# Fitting a nanobody to a phosphohistidine phosphatase

A surface that mixes exposed leucines with lysine, arginine and glutamate poses a chemical problem: a binder must cover the hydrocarbon without stranding the nearby charges away from water. The target here, a phosphohistidine phosphatase from Actinomycetes, presented such a surface across its loops, helices and strands. The binder was a 122-residue nanobody.

Target sequence: MKTLVLLRHAKAETENELGDHLRALSAKGRTQAARLGELIRAETEVDTVLVSSALRTKETYRLLSAEEAEWPSGTSMDALYEAGPRELMDILGELPEDKTSVMVVGHEPTMSSLAHLLHDAKDEIAQQIRLGVPTATACVIDVPVAWSELERNSCHVRAVIRPED

Starting nanobody: QVQLQESGGGLVQAGGSLRLSCAASGRTDGIIVLGWFRQAPGKEREFVAAVLLFFEDTYNADSVKGRFTISRDNAKNTVSLQMNSLKPEDTAVYYCAAKWNASESQSSYTYWGQGTQVTVSS

Backbone model:
């Protein structure tokens, strides 16, 4: 059994003076991000992290991993900045099969769209994620197949977690 | 407060090279982005290149990719822009910019340098 965590970056500033790629986390977003590490580790270990090249996704991972040496170095990927759910699924399909717990830090609508596409039921979790997830929200997904065999309805979203409501 | 000082602008013939430098001073411990923007006469200011200081990742605008290289100097909070294969359309005022946040601040701030003129003659 593999685990996939699809994490939408924490709340970013709406101010865009330096362009979208360089939009920073808001103060609220930095507080959210700092709390994500403990919440995610309560659900799973993480051995591999792929991070979109945007400042806000990189800040989210830096802050969630800041207090604990157990987090891996994140791999920054420009491809994740504009990837759709099919492109992300292709990226995941090329992962080494000995990587058993993978987190992606990315953007909407792709995080929730891929989680919904992979989910194997039309249940309350499917409804929760169908139209999107809030910032700083992680979908924790059980992956009973090889990365190379990811397809529609092949996985199970186990939990949808976020800092304090 | 953060102050930004550009240097290295000037006049150069097409095909030539220039190296810009930007030094940040003041409360530099909160700088998270340091980069370059430019504004040509009659045009809006546009992104050129940036470094994410905690990550050392660099970004370049498509219009300068392969010709301009942003790099961080050995000194902390100083960046350089190596501009090769310059074209007349690269003529602009080049501004250093920083995005800053401090742990005690609820807001981030953008700081701008005074600008340095780059003129590329044909």
């Amino acid at each position: 059994m593999k685990t996939l965590v699809l994490l939408r970056h924490a709340k970013a500033e709406t101010e865009n003076e330096l362009g979208d790629h360089l939009r920073a986390l808001s103060a609220k977003g930095r507080t959210q991000a700092a709390r994500l590490g403990e919440l995610i580790r309560a659900e799973t270990e993480v051995d591999t992290v792929l991070v979109s090249s945007a400042l806000r996704t990189k800040e989210t991972y830096r802050l969630l991993s800041a207090e604990e040496a157990e987090w891996p170095s994140g791999t920054s990927m420009d491809a994740l900045y504009e990837a759709g759910p099919r492109e992300l699924m292709d990226i995941l399909g090329e992962l080494p099969e000995d990587k058993t717990s993978v987190m992606v830090v990315g953007h909407e609508p792709t995080m929730s769209s891929l989680a919904h596409l992979l989910h194997d039921a039309k249940d309350e979790i499917a409804q929760q994620i169908r139209l999107g997830v809030p910032t700083a929200t992680a979908c924790v997904i059980d992956v009973p197949v090889a990365w190379s065999e990811l397809e529609r309805n092949s996985c199970h979203v186990r939990a949808v977690i976020r800092p304090e409501d | 407060q953060v102050q930004l000082q550009e240097s290295g602008g000037g006049l150069v013939q097409a095909g030539g090279s220039l190296r810009l430098s930007c030094a940040a001073s003041g409360r530099t411990d909160g700088i998270i982005v340091l980069g370059w923007f430019r504004q040509a006469p009659g045009k809006e200011r546009e992104f050129v290149a940036a470094v994410l200081l905690f990550f050392e990742d660099t970004y370049n605008a498509d219009s300068v990719k392969g010709r301009f290289t942003i790099s961080r100097d050995n000194a902390k909070n100083t960046v350089s822009l190596q501009m090769n294969s310059l074209k007349p359309e690269d003529t602009a005022v080049y501004y250093c910019a920083a995005k800053w946040n401090a742990s005690e601040s609820q807001s981030s701030y953008t700081y701008w340098g005074q600008g340095t003129q780059v003129t590329v003659s044909s």

Every structure and outcome described here was computed, and none was measured in an experiment. Residues are numbered sequentially along each chain, not by an antibody scheme. All mutations were in the nanobody, and each mutant was made from and compared with the incumbent, the best design up to that point.

## Mutant 1: Y59F

Y59, in CDR2, lay against the target's H21, L22 and S53 and hydrogen-bonded to the S53 backbone. Once Y59F was introduced, the nanobody was predicted to bind about as tightly as before, and the incumbent stayed. Phenylalanine kept the packing but lost the hydrogen bond, suggesting that the hydroxyl was dispensable. A salt bridge from the binder's K99 to the target's E15 also disappeared.

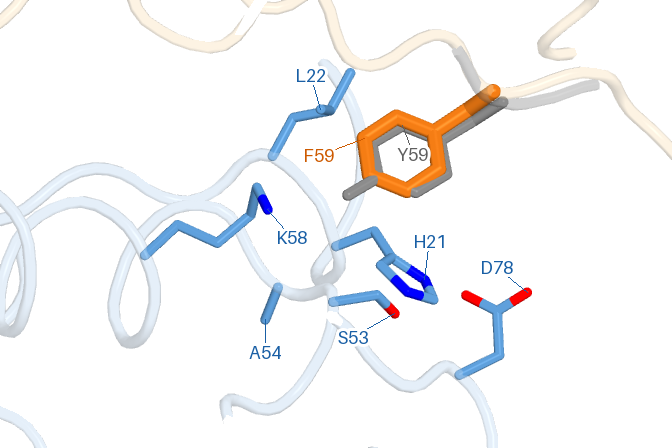
Y59F beside the target's H21, L22 and S53, with the old side chain gray, the new one orange and target residues blue. In every panel, a dashed line is a polar contact in that particular model; the discussion ignores those that don't recur across predictions.

## Mutant 2: A50G

A50, in CDR2, only grazed the target's L22. Our model estimated that A50G diminished binding, so it was dropped. Glycine made no lasting contact with the target. Removing the methyl group may have left a gap or made the binder's backbone more flexible.

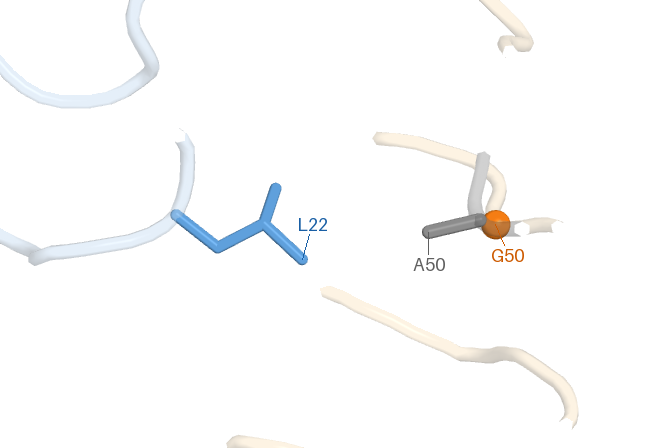
A50G beside the target's L22.

## Mutant 3: A50M and D57I

A50 sat lightly against the target's L22, while D57, also in CDR2, packed and formed a salt bridge with the target's K58 and hydrogen-bonded to S76. The pair A50M and D57I, when placed in the incumbent, shifted predicted binding very unfavorably and was discarded. No reliable complex could be modelled. Methionine may have been too bulky, and isoleucine cannot pair with a charge, but their effects were not separable.

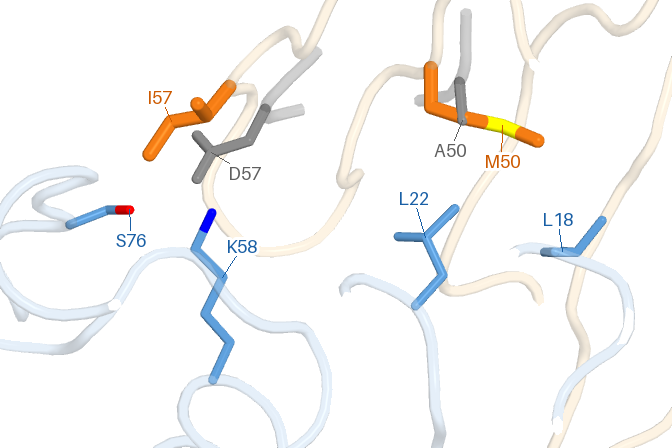
A50M and D57I with the target's L18, L22, K58 and S76.

## Mutant 4: N101D

N101, in CDR3, rested against the target's R30. N101D was expected to leave the complex about as strong as before and was not kept. Aspartate added a salt bridge to R30, and the binder's A102 reached the target's A27. An ion pair near solvent often barely repays the cost of shedding water, which may have applied here.

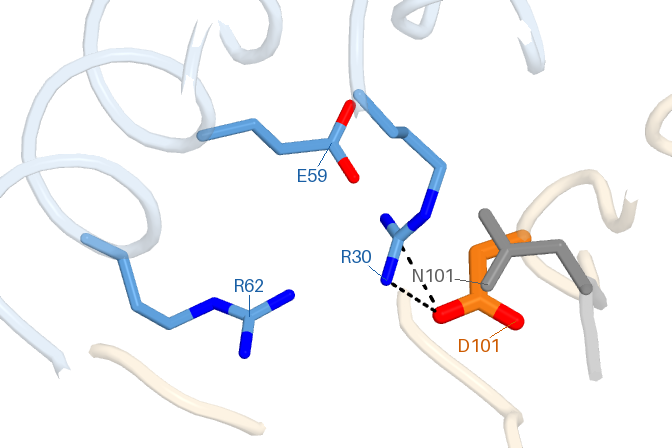
N101D near the target's R30, E59 and R62.

## Mutant 5: Y59E and S107A

The binder's Y59 covered the target's H21, L22 and S53, and S107, in CDR3, brushed the target's E13. With Y59E and S107A introduced, the nanobody became a weaker predicted binder and was set aside. The glutamate hydrogen-bonded to the target's H21 and paired with K58, while alanine still brushed E13. Since phenylalanine had been tolerated at 59, losing the ring was a plausible cause, though not an isolated one.

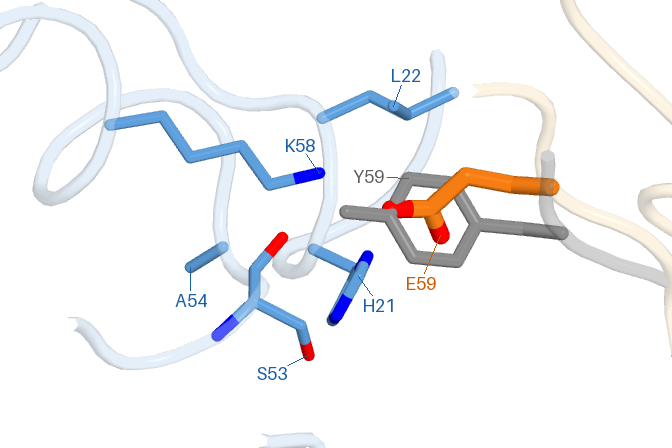
Y59E near the target's H21, L22, S53 and K58.

## Mutant 6: S108T

S108, in CDR3, hydrogen-bonded to the target's E13 through both backbone and side chain. Our model estimated that S108T boosted binding, and this mutant became the incumbent. Threonine preserved both bonds and also packed against E13. Its extra methyl group probably added contact without sacrificing the hydroxyl.

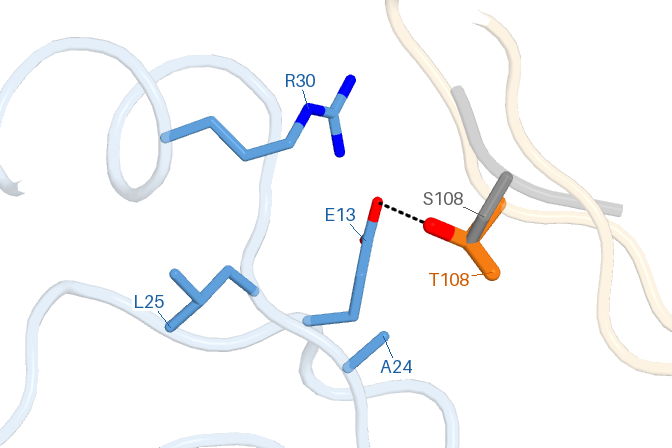
S108T near the target's E13, A24 and R30.

## Mutant 7: A50S

The binder's A50 made only marginal contact with the target's L22. Placed in the incumbent, A50S shifted predicted binding sharply for the worse and was rejected. The model found no dependable binding geometry. So slight a contact did not explain so large a loss; together with the glycine result, it suggested that a small nonpolar group here supported the binder's own structure.

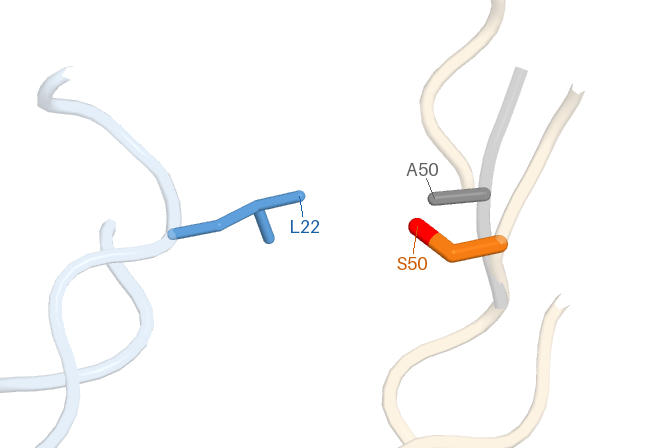
A50S beside the target's L22.

## Mutant 8: K99L and T108S

In CDR3, K99 leaned on the target's L18, and T108 packed and hydrogen-bonded with E13. K99L with T108S was expected to leave the strength of the complex essentially unchanged, so the incumbent stood. Leucine lightly touched the target's N16, L18, L22, A24 and L55, while serine kept only the backbone bond to E13. Leucine may have offset the reversal of the earlier gain at 108.

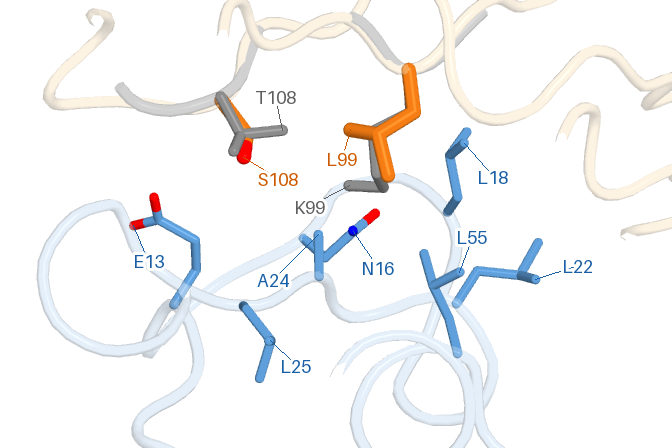
K99L and T108S with the target's E13, L18, L22 and L55.

## Mutant 9: L52A, F55Y, Y59D and K99S

In CDR2, L52 contacted the target's L55 and K58, F55 contacted K58 and R62, and Y59 contacted H21 and S53. The binder's K99 lay on the target's L18. Once L52A, F55Y, Y59D and K99S were introduced, predicted binding became far weaker, and none was carried forward. No trustworthy pose emerged. Three side chains shrank at once, probably removing too much packing.

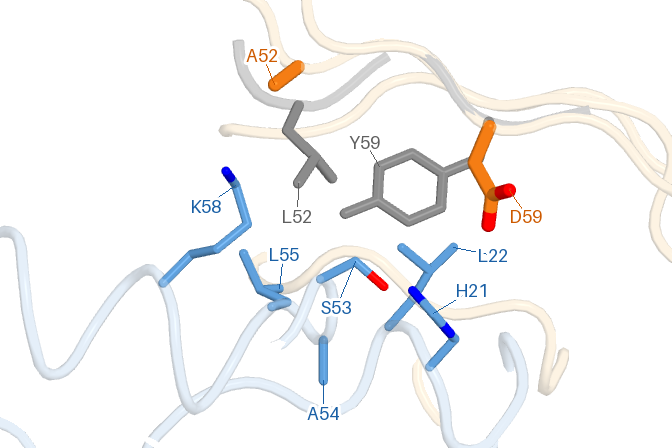
L52A and Y59D, laid onto the earlier design's pose, near the target's H21, S53, L55 and K58.

## Mutant 10: T108H and T110Y

In CDR3, T108 engaged the target's E13, and T110 sat against E17 and L18. Our model estimated that T108H with T110Y greatly diminished binding, and both were dropped. The binder could not be placed with confidence. One or both rings may have been too large for spaces that had held threonine.

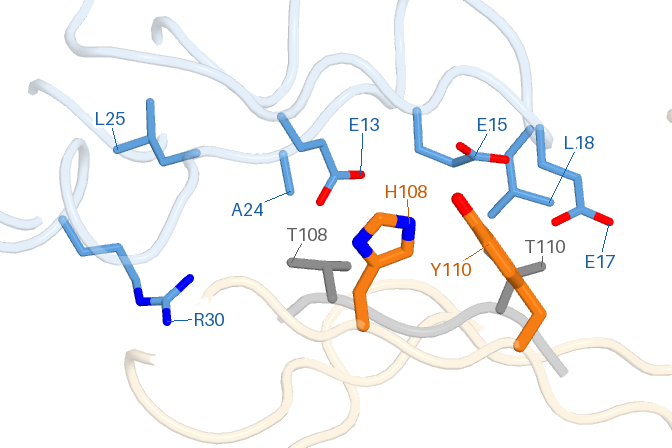
T108H and T110Y near the target's E13, E17 and L18.

## Mutant 11: L52T, F54L, F55Y and S107Y

The binder's L52, F54 and F55 together covered the target's L55, K58 and R62, while S107 skimmed E13. Added to the incumbent, L52T, F54L, F55Y and S107Y shifted predicted binding strongly downward and were abandoned. T52 and L54 retained only faint contacts, Y55 lay against the target's L55 and R62, and Y107 found no steady partner. Thinner CDR2 packing was the likely cost.

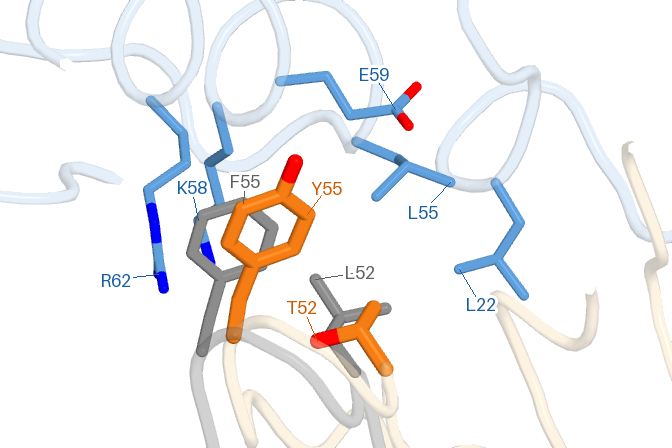
L52T and F55Y near the target's L55, K58 and R62.

## Mutant 12: I32L

I32, in CDR1, lightly touched the target's A24, L55 and E59. I32L was expected to make little difference to the strength of the complex, and the incumbent remained. Leucine grazed the target's R30 and E59. Elsewhere, the binder's E104 gained salt bridges to R30 and R62, while its L52 and Y59 lost contacts; these changes may have cancelled.

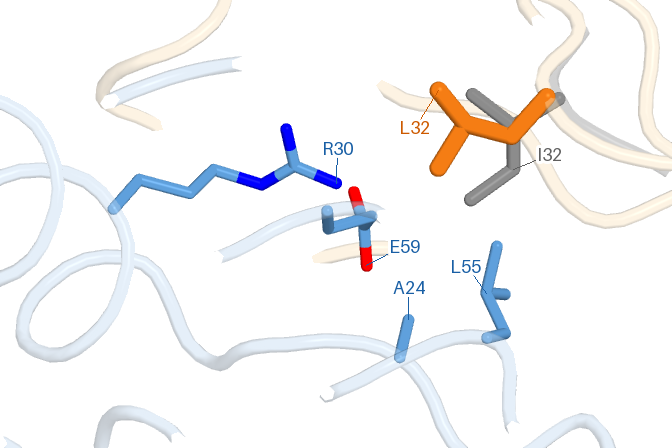
I32L among the target's A24, R30, L55 and E59.

## Mutant 13: L52F and F55V

The binder's L52 packed against the target's L55 and K58, and F55 against K58 and R62. After L52F and F55V were introduced, the nanobody was a weaker predicted binder and was not retained. F52 additionally reached the target's L22, and V55 added contact with E59 and a backbone hydrogen bond to R62. These gains did not explain the decline, although the binder's D57 and Y59 each lost an interaction.

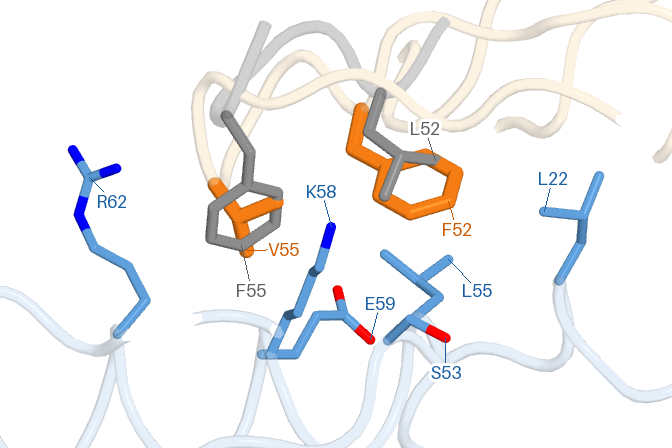
L52F and F55V with the target's L22, L55, K58 and R62.

## Mutant 14: K99L and T110I

The binder's K99 and T110 both touched the target's L18, and T110 also touched E17. Our model estimated that K99L with T110I reduced binding, so the incumbent was kept. Both new residues still met L18, and isoleucine extended to the target's N16. The contacts offered no clear reason. Because K99L had been tolerated in mutant 8, suspicion fell on replacing a small polar residue at 110.

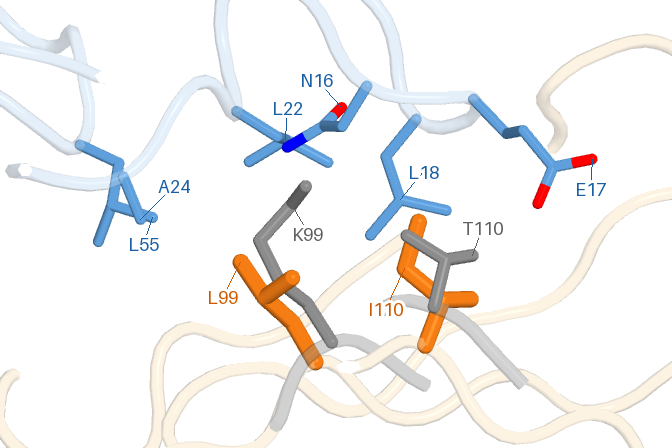
K99L and T110I near the target's N16, E17 and L18.

## Mutant 15: F55Y and D57W

The binder's F55 lay along the target's K58 and R62, and D57 formed a salt bridge with K58. In the incumbent, F55Y and D57W moved predicted binding far in the unfavorable direction and were discarded. Tyrosine hydrogen-bonded to the target's R62 backbone, and tryptophan contacted S53, K58 and S76. However, the salt bridge was gone and the binder's Y59 had left S53. The added bulk apparently could not replace these interactions.

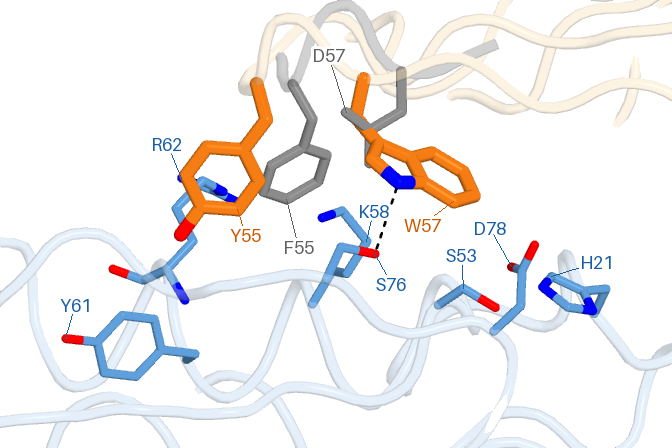
F55Y and D57W near the target's S53, K58, R62 and S76.

## Mutant 16: L52I and S107Q

The binder's L52 rested on the target's L55 and K58, and S107 scarcely reached E13. L52I with S107Q was expected to strengthen the complex, giving a new incumbent. Isoleucine added contact with the target's L22, and glutamine brushed E13 and R30. The binder's V33 and F54 gained packing on the target's L55, while F55 left R62 and Y59 left S53. CDR2 may have settled into a better fit, though neither mutation was tested alone.

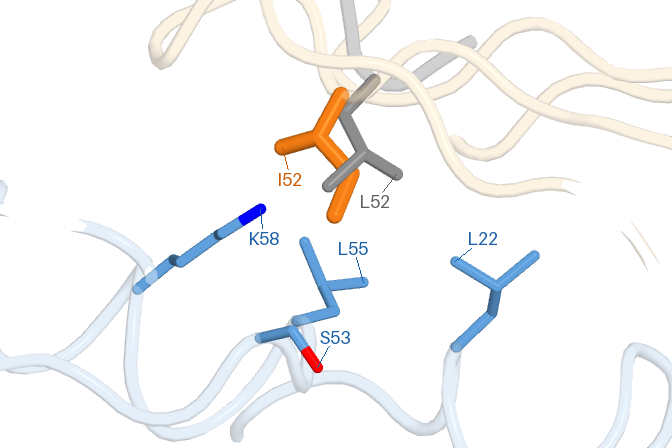
L52I among the target's L22, S53, L55 and K58.

## Mutant 17: F54S, F55Y, N101D and S103I

The binder's F54 now spanned the target's L55, K58, E59 and R62, and F55 touched V51, K58 and G74. N101 and S103, in CDR3, lay by the target's R30. Once F54S, F55Y, N101D and S103I were introduced, predicted binding was much weaker, and the incumbent stayed. Serine retained only the target's R62, tyrosine lost V51, and isoleucine met L63. Aspartate paired with R30 but also approached the target's like-charged E59. Lost hydrophobic coverage probably contributed.

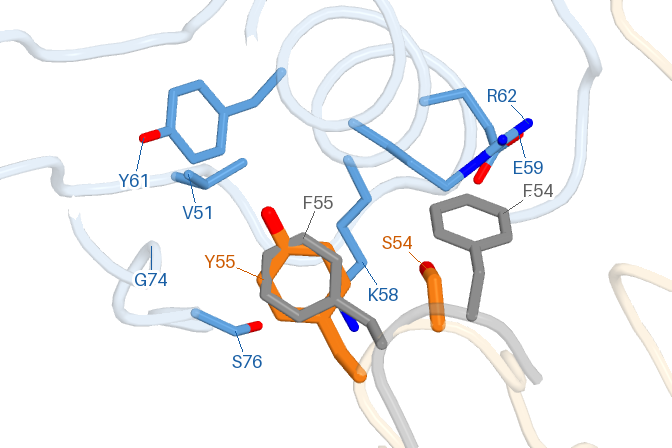
F54S and F55Y with the target's V51, K58, R62 and G74.

## Mutant 18: F54I, K99L, N101L and Q106L

The binder's F54 covered the target's L55, K58, E59 and R62. In CDR3, K99 packed on L18, paired with E15 and hydrogen-bonded to the L22 backbone, while N101 touched R30 and Q106 made a backbone hydrogen bond to it. Our model estimated that F54I, K99L, N101L and Q106L together improved binding, and all were adopted.

I54 kept the target's L55, K58 and E59 and bonded to R62 through its backbone. L99 stayed on L18, L101 and L106 both met R30, and L106 also reached A27. The binder's K65 gained a salt bridge to the target's D78, while I52 lost its packing. Leucine can lie along the hydrocarbon stem of arginine, a plausible benefit, but no single mutation could be credited.

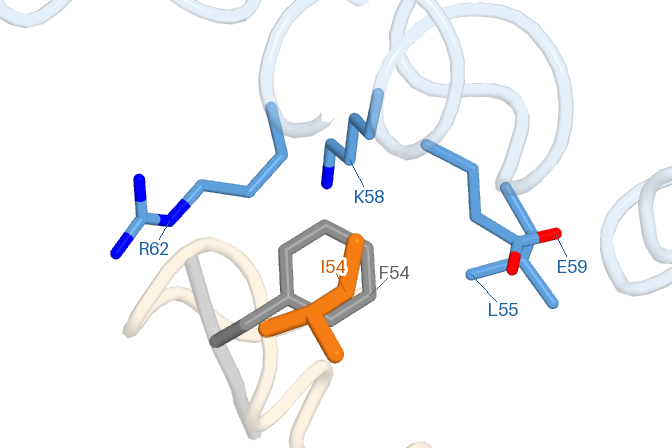
F54I beside the target's L55, K58, E59 and R62.

## The resulting design

Mutant 18 was the best design overall, carrying L52I, F54I, K99L, N101L, Q106L, S107Q and S108T. It was predicted to bind far better than the starting nanobody, with a confidently modelled interface.

Final sequence: QVQLQESGGGLVQAGGSLRLSCAASGRTDGIIVLGWFRQAPGKEREFVAAVILIFEDTYNADSVKGRFTISRDNAKNTVSLQMNSLKPEDTAVYYCAALWLASESLQTYTYWGQGTQVTVSS

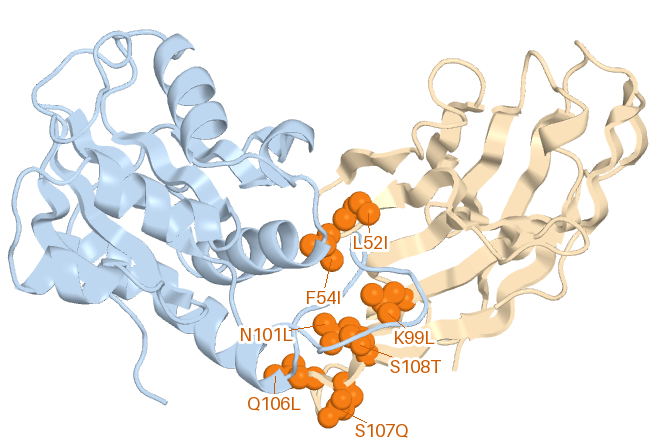
The final complex, with the target pale blue, the binder pale orange and side chains that differ from the start as orange spheres.

## What this target wants from a binder

The predictions favored nonpolar coverage of the target's leucines and of the stems of its charged residues. The binder's F37, L99, T110 and W112 gathered around L18, V33 and F47 covered L22, and L101 and L106 met R30. In CDR2, a sizeable hydrophobe at 54 lay along the target's L55, K58 and E59, and F55 reached across V51, K58 and Y61.

A few polar contacts accompanied this packing: the binder's D57 with the target's K58 and S76, Y59 with H21, W112 with E17, and K65 with D78. The predictions supported an acid at 57, an aromatic ring at 59, alanine at 50, and threonine at 108 and 110. Threonine at 108 was the only gain traced to a single mutation, although it was not among the final model's main contacts.

The predictions disfavored glycine or serine at 50. Combinations also fared poorly when they shrank 52, put serine at 54, replaced F55 or D57, made 59 acidic, or enlarged 110, though individual blame remained uncertain. An added salt bridge or a longer list of contacts did not by itself bring tighter predicted binding.